Antibody design against a Falsiroseomonas lasso peptide biosynthesis protein

Target: MILAQARRFLETVWPEWHAERGRPLPAIPSTGTCGRSACFLQRVLAEAGQEARIRHGWFLAPGRPPARHAWVESTGLILDLTADQFGAPPLLGCPAPDARYRPGTDTADPSFQAARAVAVAAIWPRWQAATFLQSGGHPPG

Starting antibody, numbered sequentially along each chain, its residues marked VH or VL below: VH: QVQLKESGPGILQPSQTLSLTCSFSGFSLSTPGMVLSWIRQPSGKGLEWLAHIISDDYKRYNPSLKSRLKISKDTSNNQVFLKITSVDTADTATYYCVQYRGNYWGQGTSVTVSS VL: DIVLTQSPGSLAVSLGQRATISCRASESLVGLYGNALHWYQQKPGQPPKLLIYRASTRASGIPDRFSGSGSRTDFTLTINPVEADDVATYYCQQVLYPPLTFGAGTKLEIK

Backbone model:
């Protein structure tokens, strides 16, 4: 439910993020967005009262070299909204560990984390507006 | 106490630009994620969502009216505006301003496009 | 665009009886807080008034003889018992994704 809505929301944002980079929209719009997209999903879950952390590492698929990737882990689950860039389903939620995900020992550069947080903050009022629309002005809880 | 009031020209001619103002009180459009919308209703007909604007100036438009719509805001004066260019008789309707957070509607303003 | 199909277009119901109004969406309306569908009542010369939000939750001040049910694509507004004050047109609206479309409306009359 929340994952599907977060994915659908990001689909409206990805064209803008690609345009910021001066690049045409890829055939698979999630391509190259995993860091910002994971940052967004982590904030969505945290503000809904669910502990979540961003993980960095590699996505592993048969016949492909390991690809650098970022995803979210929450309550023993891997949550990934951008795996379709690698030919996987667009919406993955599966128990950790999973053979497709190899966590790195990467102590993430603070400047990359800060830049992702800025990008998410810029679109956050649009996510809040969707909340107001869908809740009828009365969010749960 | 939330209040919204629409104002407009009442009557205009085809090809003119319809300009509408929503003046409101009891809330601020600077509240993150606050949404103000325009919805219209021809006499005896159904409701049609036209556009909305949120606190950070992000805008969405009904694609059926394409580039004829422009929504804007003046946060310091508690106003939201809608323009509809190149009007014709199909634009005759009551126009409502709506604050979605509490689902508050204005009373509407009647607009007639007469030939 | 998500299309909402309301049925019937009008109905006449005796006082004290049950009125049932249907709204069907062209795609699933499951959103952040459940089903992103609202019901409105509109009396002549007045703006619409919110009755039910998120398919099944009554808005503040709405009597419990109004109830909403359904999920995903199929939704129902039930008025039971119908009272004279319920003469109005009823609309569903989806708020999942712009354009935020409405059903065509259902006019309720008393026999």
């Amino acid at each position: 439910m929340i994952l599907a809505q977060a994915r659908r929301f990001l689909e409206t944002v990805w064209p803008e993020w690609h345009a910021e980079r001066g690049r045409p929209l890829p055939a698979i719009p999630s391509t190259g967005t995993c860091g910002r997209s994971a940052c967004f999903l982590q904030r969505v879950l945290a503000e809904a009262g669910q502990e979540a952390r961003i993980r960095h590492g590699w996505f592993l698929a048969p016949g492909r070299p390991p690809a650098r990737h970022a995803w979210v882990e929450s309550t023993g689950l891997i949550l990934d909204l951008t795996a379709d860039q690698f030919g996987a389903p667009p919406l993955l939620g599966c128990p950790a560990p999973d053979a497709r995900y190899r966590p790195g020992t990467d102590t993430a550069d603070p400047s990359f984390q800060a830049a992702r947080a800025v990008a998410v903050a810029a679109i956050w009022p649009r996510w809040q507006a969707a909340t107001f629309l869908q809740s009828g002005g009365h969010p749960p809880g | 106490q939330v209040q919204l009031k629409e104002s407009g020209p009442g009557i205009l001619q085809p090809s003119q630009t319809l300009s509408l103002t929503c003046s409101f009180s009891g809330f601020s459009l600077s509240t993150p994620g606050m949404v103000l919308s325009w919805i219209r209703q021809p006499s005896g007909k159904g409701l049609e969502w036209l556009a909305h604007i949120i606190s950070d100036d992000y805008k969405r438009y009904n694609p059926s009216l394409k580039s004829r719509l422009k929504i804007s805001k003046d946060t310091s004066n508690n106003q939201v505006f809608l323009k509809i260019t190149s009007v014709d008789t199909a634009d005759t309707a009551t126009y409502y301003c709506v604050q979605y957070r509490g689902n508050y509607w204005g009373q509407g303003t009647s607009v007639t496009v007469s030939s | 665009d998500i299309v909402l199909t309301q049925s019937p277009g009008s109905l006449a119901v005796s006082l004290g009886q049950r009125a049932t109004i249907s709204c069907r969406a062209s795609e699933s309306l499951v959103g952040l807080y459940g089903n992103a569908l609202h019901w409105y009542q509109q009396k002549p010369g007045q703006p619409p008034k919110l009755l039910i939000y998120r398919a099944s939750t009554r808005a503040s001040g709405i009597p419990d003889r109004f109830s909403g049910s359904g999920s995903r694509t199929d939704f129902t507004l039930t008025i039971n018992p119908v009272e004279a004050d319920d003469v109005a047109t009823y609309y569903c609206q989806q708020v999942l994704y712009p354009p935020l479309t409405f059903g065509a409306g259902t006019k309720l009359e008393i026999k």

Nothing was tested in the laboratory; all structures and effects on binding are model predictions.

1. Problem: In CDR-H2, VH Asp56 packs against target Pro125, and VH Tyr58 against Arg126. In CDR-H3, VH Arg101 contacts Phe132 and forms a backbone hydrogen bond with Gly137. What does VH Asp56Ile/Tyr58Arg/Arg101His do to binding? Solution: It greatly weakens predicted binding, leaving no reliable pose. Placing arginine beside target Arg126 may cause charge repulsion.

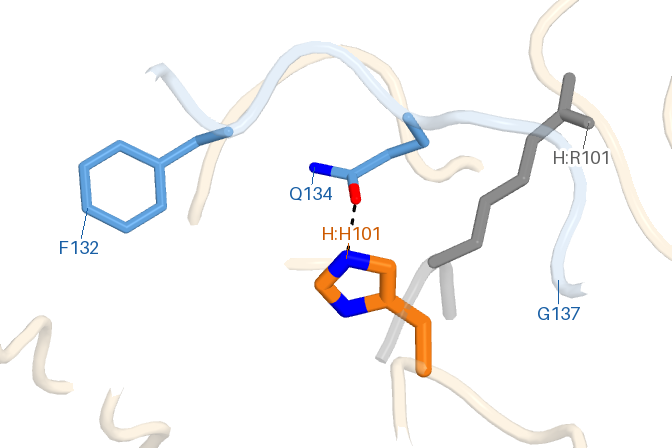
VH Arg101His near target Phe132 and Gly137, with the old side chain gray, the new orange and target residues blue. Only one of the repeated predictions is pictured each time, with dashes for its possible hydrogen bonds; the text goes by what most predictions agree on, which may be fewer bonds.

2. Problem: VH Tyr58 meets target Arg126, VL Tyr33 (CDR-L1) lies against Thr131, Ser135 and Pro140, and VL Arg54 (CDR-L2) hydrogen-bonds to the Ser135 and His138 backbones. Does VH Tyr58Phe with VL Tyr33Arg/Arg54Lys reduce affinity? Solution: Yes, predicted affinity falls. VH Phe58 keeps its contact, but VL Arg33 retains only Pro140 and VL Lys54 loses both hydrogen bonds, probably loosening the hold on the target's tail.

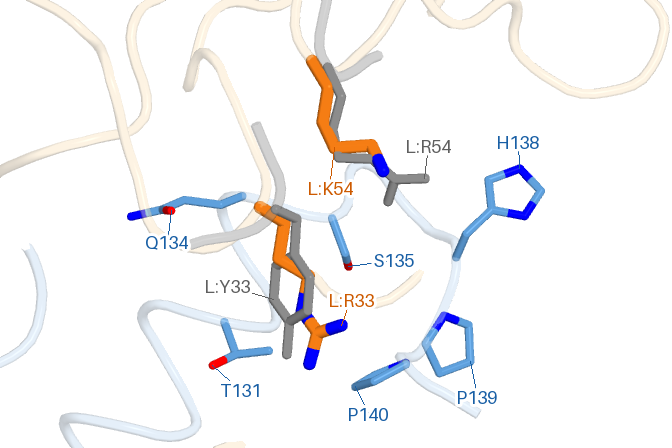
VL Tyr33Arg/Arg54Lys near target Thr131, Ser135, His138 and Pro140.

3. Problem: VH Tyr58 contacts target Arg126, VL Val30 contacts Met1, and VL Leu96 (CDR-L3) grazes Gln5, Arg8 and Gln134. True or false: VH Tyr58Arg with VL Val30Ile/Leu96Phe binds less well than the best design so far. Solution: True, far less well in the model, which cannot place it confidently. The facing arginines are again a suspect.

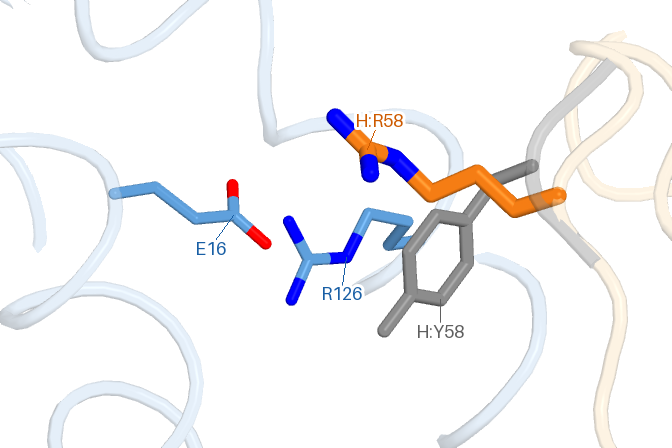
VH Tyr58Arg near target Glu16 and Arg126.

4. Problem: VH Tyr58 rests on target Arg126 and VH Tyr100 on Leu133, while VL Pro99 has no lasting contact. Is VH Tyr58Phe/Tyr100Trp with VL Pro99Tyr predicted to be the better binder? Solution: Yes, and it becomes the best design so far. Both VH rings keep their partners, and VL Tyr99 makes no consistent contact. Tryptophan may cover hydrophobic Leu133 more fully, though no substitution can be credited alone.

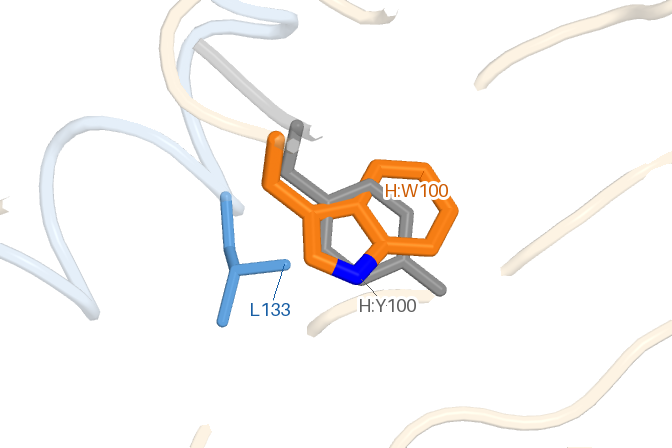
VH Tyr100Trp beside target Leu133.

5. Problem: VL Arg54 contacts target Ser135 and hydrogen-bonds to the His138 backbone; VL Leu100 brushes Leu133. After VL Arg54Ser/Leu100Phe, is binding more or less avid? Solution: Less avid, the model suggests. VL Phe100 packs against Leu133, but VL Ser54 appears too short to keep the hydrogen bond.

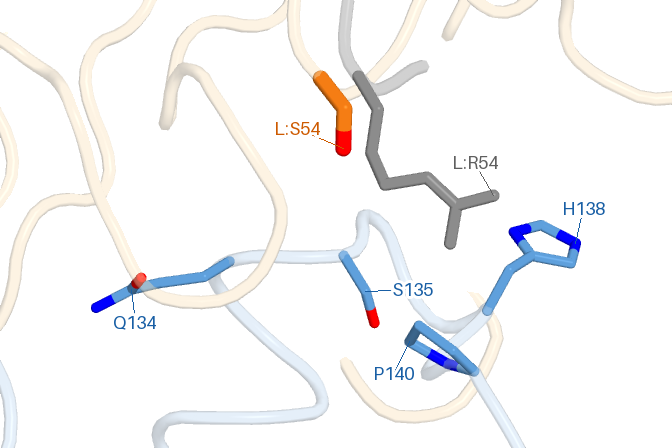
VL Arg54Ser near target Ser135 and His138.

6. Problem: VH Asp56 touches target Pro125. VL Leu32 nestles among Ile2, Gln5, Trp127, Thr131 and Gln134, and VL Tyr33 spans Thr131, Gln134, Ser135 and Pro140. What does VH Asp56Glu with VL Leu32His/Tyr33Phe do to binding? Solution: It sharply weakens predicted binding. VH Glu56 keeps Pro125, but VL His32 packs only against Ile2, and VL Phe33 loses Gln134 and Ser135. Polar histidine probably fits leucine's partly hydrophobic niche poorly.

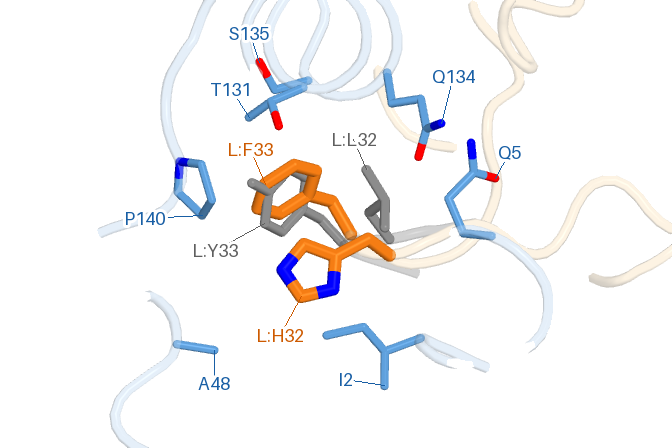
VL Leu32His/Tyr33Phe near target Ile2, Gln5, Thr131 and Pro140.

7. Problem: VH Gly33 (CDR-H1) skims the target helix from Pro125 to Phe132, VH Phe58 meets Arg126, and VL Leu32 fills its niche by Ile2 and Trp127. Does VH Gly33Tyr/Phe58Leu with VL Leu32Glu reduce affinity? Solution: Yes, predicted affinity drops steeply, and the pose is uncertain. Burying glutamate's charge could be costly, as could crowding the helix with tyrosine.

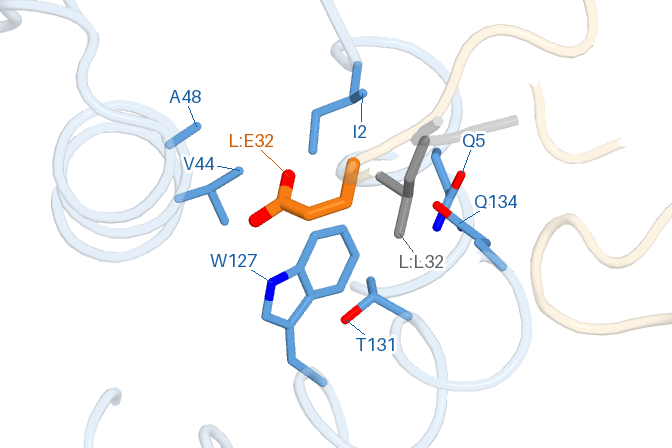
VL Leu32Glu near target Ile2, Trp127 and Thr131.

8. Problem: VH Phe58 contacts target Arg126. VL Tyr97 packs against Phe9, Thr12 and Ala130 and hydrogen-bonds to Arg8 and Thr12. True or false: VH Phe58Tyr with VL Tyr97Val binds less well. Solution: False; predicted binding is comparable, and neither substitution is kept. VH Tyr58 retains Arg126, while VL Val97 only grazes Arg8. New contacts from VL Leu96 to Arg8 and Gln134 may compensate.

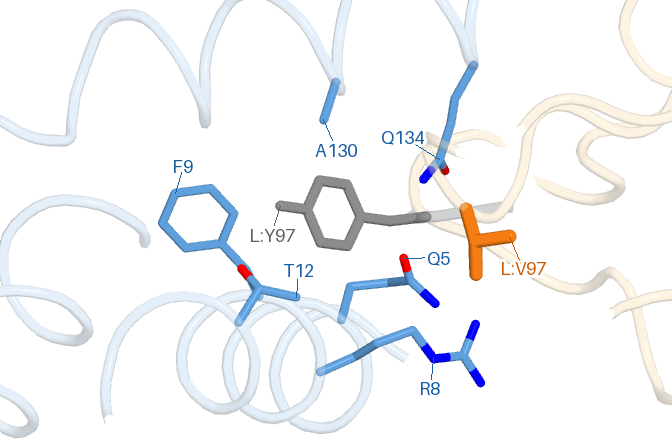
VL Tyr97Val near target Arg8, Phe9 and Thr12.

9. Problem: VH Phe58 lies on target Arg126, VL Tyr33 reaches from Thr131 to Pro140, and VL Leu96 touches Gln5. Is VH Phe58Leu with VL Tyr33Arg/Leu96Phe predicted to be the better binder? Solution: No, it is predicted to be much worse, without a dependable pose. Two flat rings that packed against the target are gone, which may explain the loss.

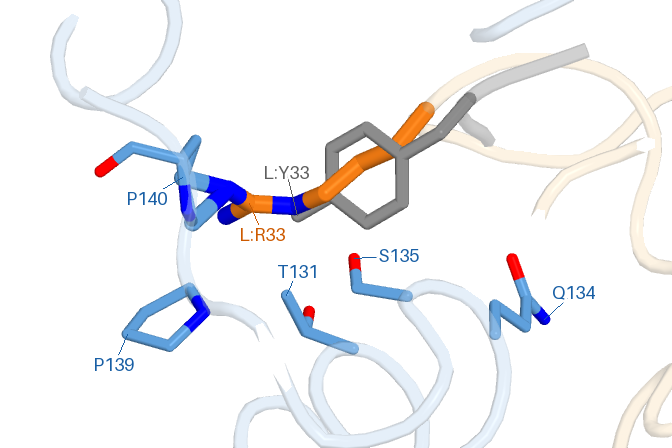
VL Tyr33Arg near target Thr131, Ser135 and Pro140.

10. Problem: VH Trp100 covers target Leu133, VL Gly31 lightly touches Met1, Gln5 and Gln134, and VL Leu32 sits by Ile2 and Trp127. After VH Trp100Met with VL Gly31Asn/Leu32Tyr, is binding more or less avid? Solution: Much less avid in the prediction, with no convincing placement. Tyrosine may overfill leucine's niche, and methionine offers Leu133 less surface.

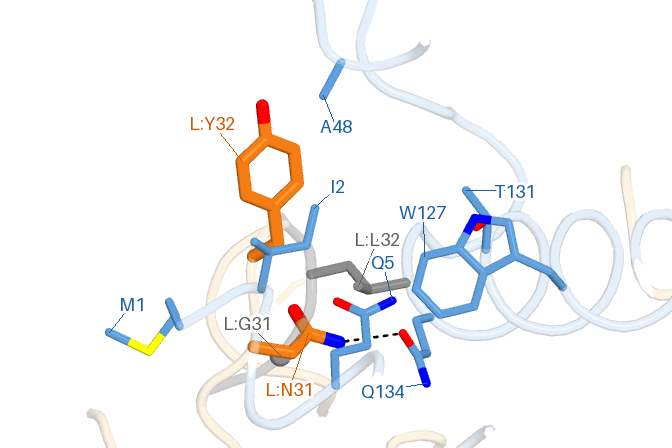
VL Gly31Asn/Leu32Tyr near target Met1, Ile2, Gln5 and Trp127.

11. Problem: VL Ala36 contacts target Gln134, VL Tyr97 meets Arg8, Phe9, Thr12 and Ala130, and VL Leu100 brushes Leu133. What does VL Ala36Leu/Tyr97Lys/Leu100Ile do to binding? Solution: It severely weakens predicted binding, and the pose cannot be trusted. Lysine could repel Arg8, or the larger VL Leu36 could crowd Gln134.

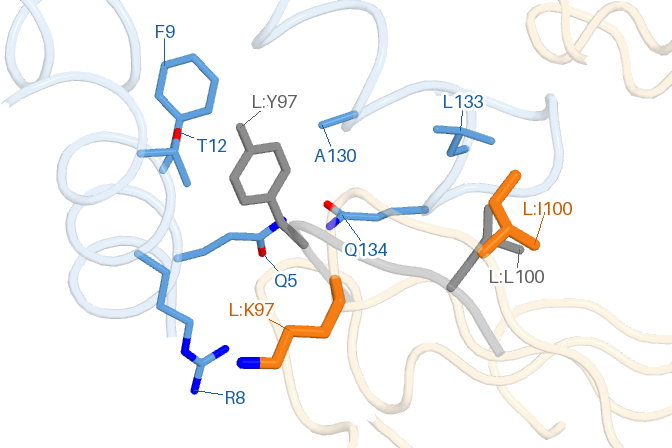
VL Tyr97Lys/Leu100Ile near target Arg8, Phe9 and Leu133.

12. Problem: VH Ile54 contacts target Pro125 and Arg126, VH Phe58 shares Arg126, and VL Arg54 holds Ser135 and His138. Does VH Ile54Leu/Phe58Leu with VL Arg54Pro reduce affinity? Solution: Yes, predicted affinity falls heavily, with no clear pose. Proline cannot donate arginine's hydrogen bond, and losing the ring beside Arg126 may add to the cost.

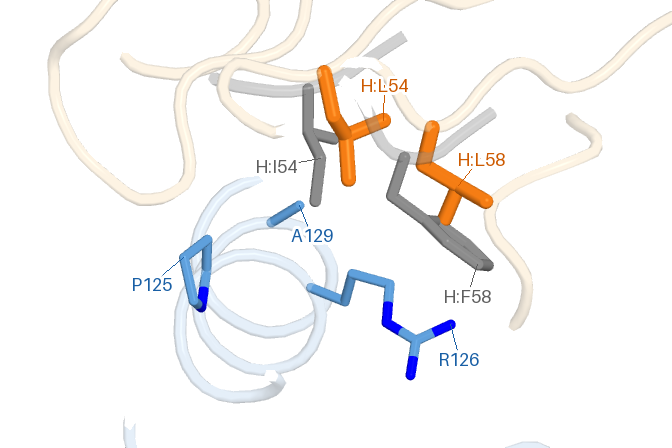
VH Ile54Leu/Phe58Leu near target Pro125, Arg126 and Ala129.

13. Problem: VH Phe58 meets target Arg126, VL Leu32 tucks against Ile2 and Trp127, and VL Leu100 skims Leu133. True or false: VH Phe58Ile with VL Leu32Tyr/Leu100Met binds less well. Solution: True, by a large predicted margin, and its placement is unreliable. Ring loss at VH 58 and extra bulk at VL 32 are both plausible causes.

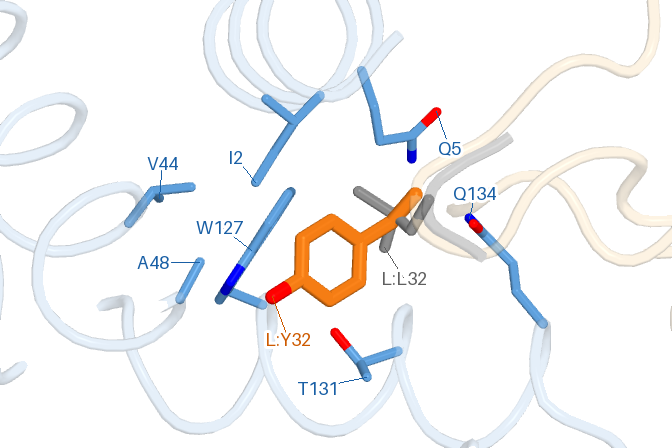
VL Leu32Tyr near target Ile2, Ala48 and Trp127.

14. Problem: VH Val35 touches target Ala129, VH Arg101 touches Phe132, and VL Tyr97 contacts Arg8, Phe9, Thr12 and Ala130. Is VH Val35Ile/Arg101Lys with VL Tyr97Val predicted to be the better binder? Solution: Yes, and all three are carried forward. VH Ile35 reaches Leu133 as well as Ala129, VH Lys101 keeps Phe132, and VL Val97 has no stable contact. VL Leu100 also settles against Leu133, so fuller hydrophobic packing there may help.

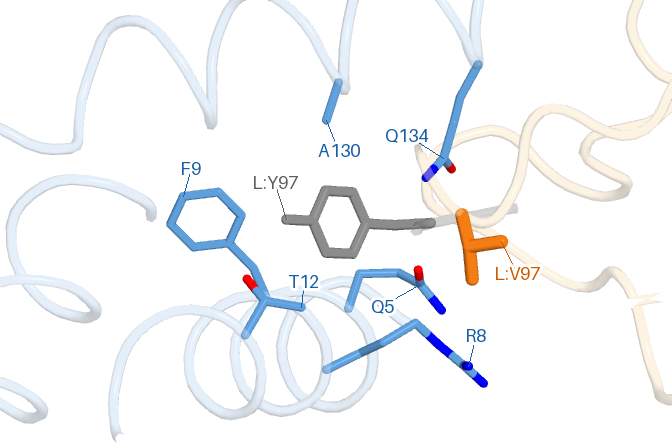
VL Tyr97Val near target Arg8, Phe9 and Ala130.

15. Problem: VL Gly31 grazes target Met1, Gln5 and Gln134, while VL Pro98 makes no persistent contact. After VL Gly31Phe/Pro98Phe, is binding more or less avid? Solution: More avid, the model suggests, making this the best design so far. VL Phe31 packs against Gln5, Gln134 and Ser135, and VL Phe98 against Phe9, Arg126 and Ala130. Both rings likely fill unused space between two target helices. VH Asp56 also gains a salt bridge to Arg126, though VH Ile35 loses Leu133.

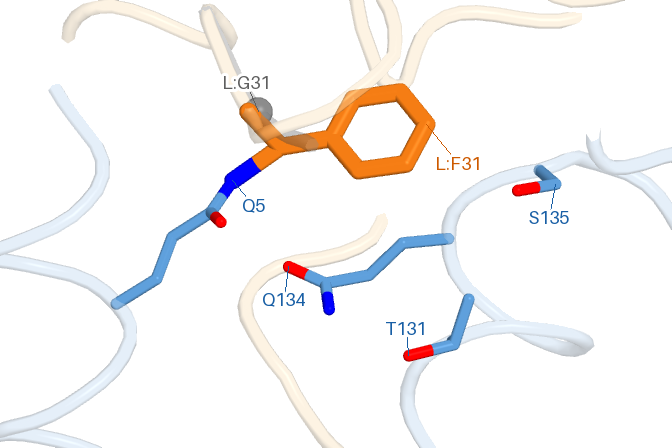
VL Gly31Phe near target Gln5, Gln134 and Ser135, with the old binder overlaid on the new pose.

16. Problem: VL Val30 makes a backbone hydrogen bond with target Gln5, VL Tyr33 lies against Thr131, Pro139 and Pro140, and VL Leu96 contacts Arg8. What does VL Val30Ala/Tyr33Gly/Leu96Asn do to binding? Solution: It greatly weakens predicted binding, leaving the pose unresolved. All three remove nonpolar surface, and losing the ring against the prolines is probably costly.

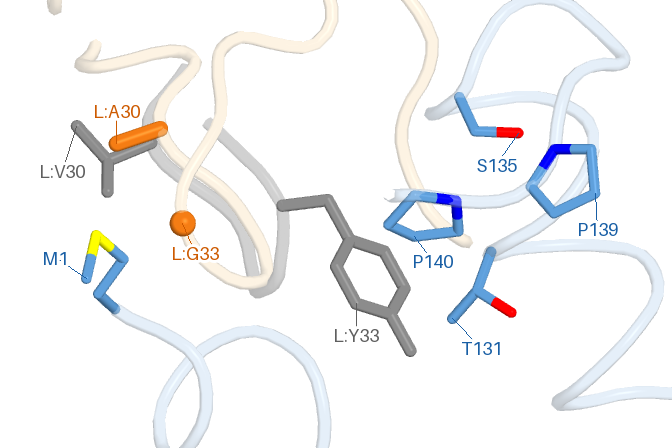
VL Val30Ala/Tyr33Gly near target Met1, Thr131, Pro139 and Pro140.

The best design overall comes from step 15 and carries VH Val35Ile/Tyr58Phe/Tyr100Trp/Arg101Lys with VL Gly31Phe/Tyr97Val/Pro98Phe/Pro99Tyr. It is predicted to bind far better than the start, with a confidently modelled interface.

Final sequence: VH: QVQLKESGPGILQPSQTLSLTCSFSGFSLSTPGMILSWIRQPSGKGLEWLAHIISDDFKRYNPSLKSRLKISKDTSNNQVFLKITSVDTADTATYYCVQWKGNYWGQGTSVTVSS VL: DIVLTQSPGSLAVSLGQRATISCRASESLVFLYGNALHWYQQKPGQPPKLLIYRASTRASGIPDRFSGSGSRTDFTLTINPVEADDVATYYCQQVLVFYLTFGAGTKLEIK

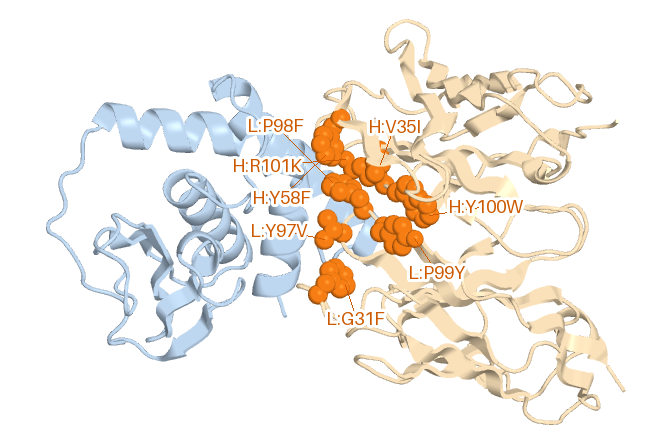
The final complex, with the target pale blue, the binder pale orange and side chains changed from the start as orange spheres.

What does this target want? Substitutions were always combined, so preferences at single positions are inferences. Along the target's Pro125–Ser135 helix, the predictions favor phenylalanine or tyrosine at VH 58 and aspartate at VH 56 beside Arg126, with hydrophobic VH Ile35, VH Trp100 and VL Leu100 around Ala129 and Leu133. Between that helix and the N-terminal one, they favor phenylalanines at VL 31 and 98 and leucine at VL 32, while valine suffices at VL 97. For the tail, they favor VL Tyr33 against the prolines and VL Arg54 bonding to the His138 backbone. They disfavor positive charge facing target Arg8 or Arg126, nonaromatic residues at VH 58, polar or bulky residues at VL 32, and replacing VL Tyr33 or VL Arg54.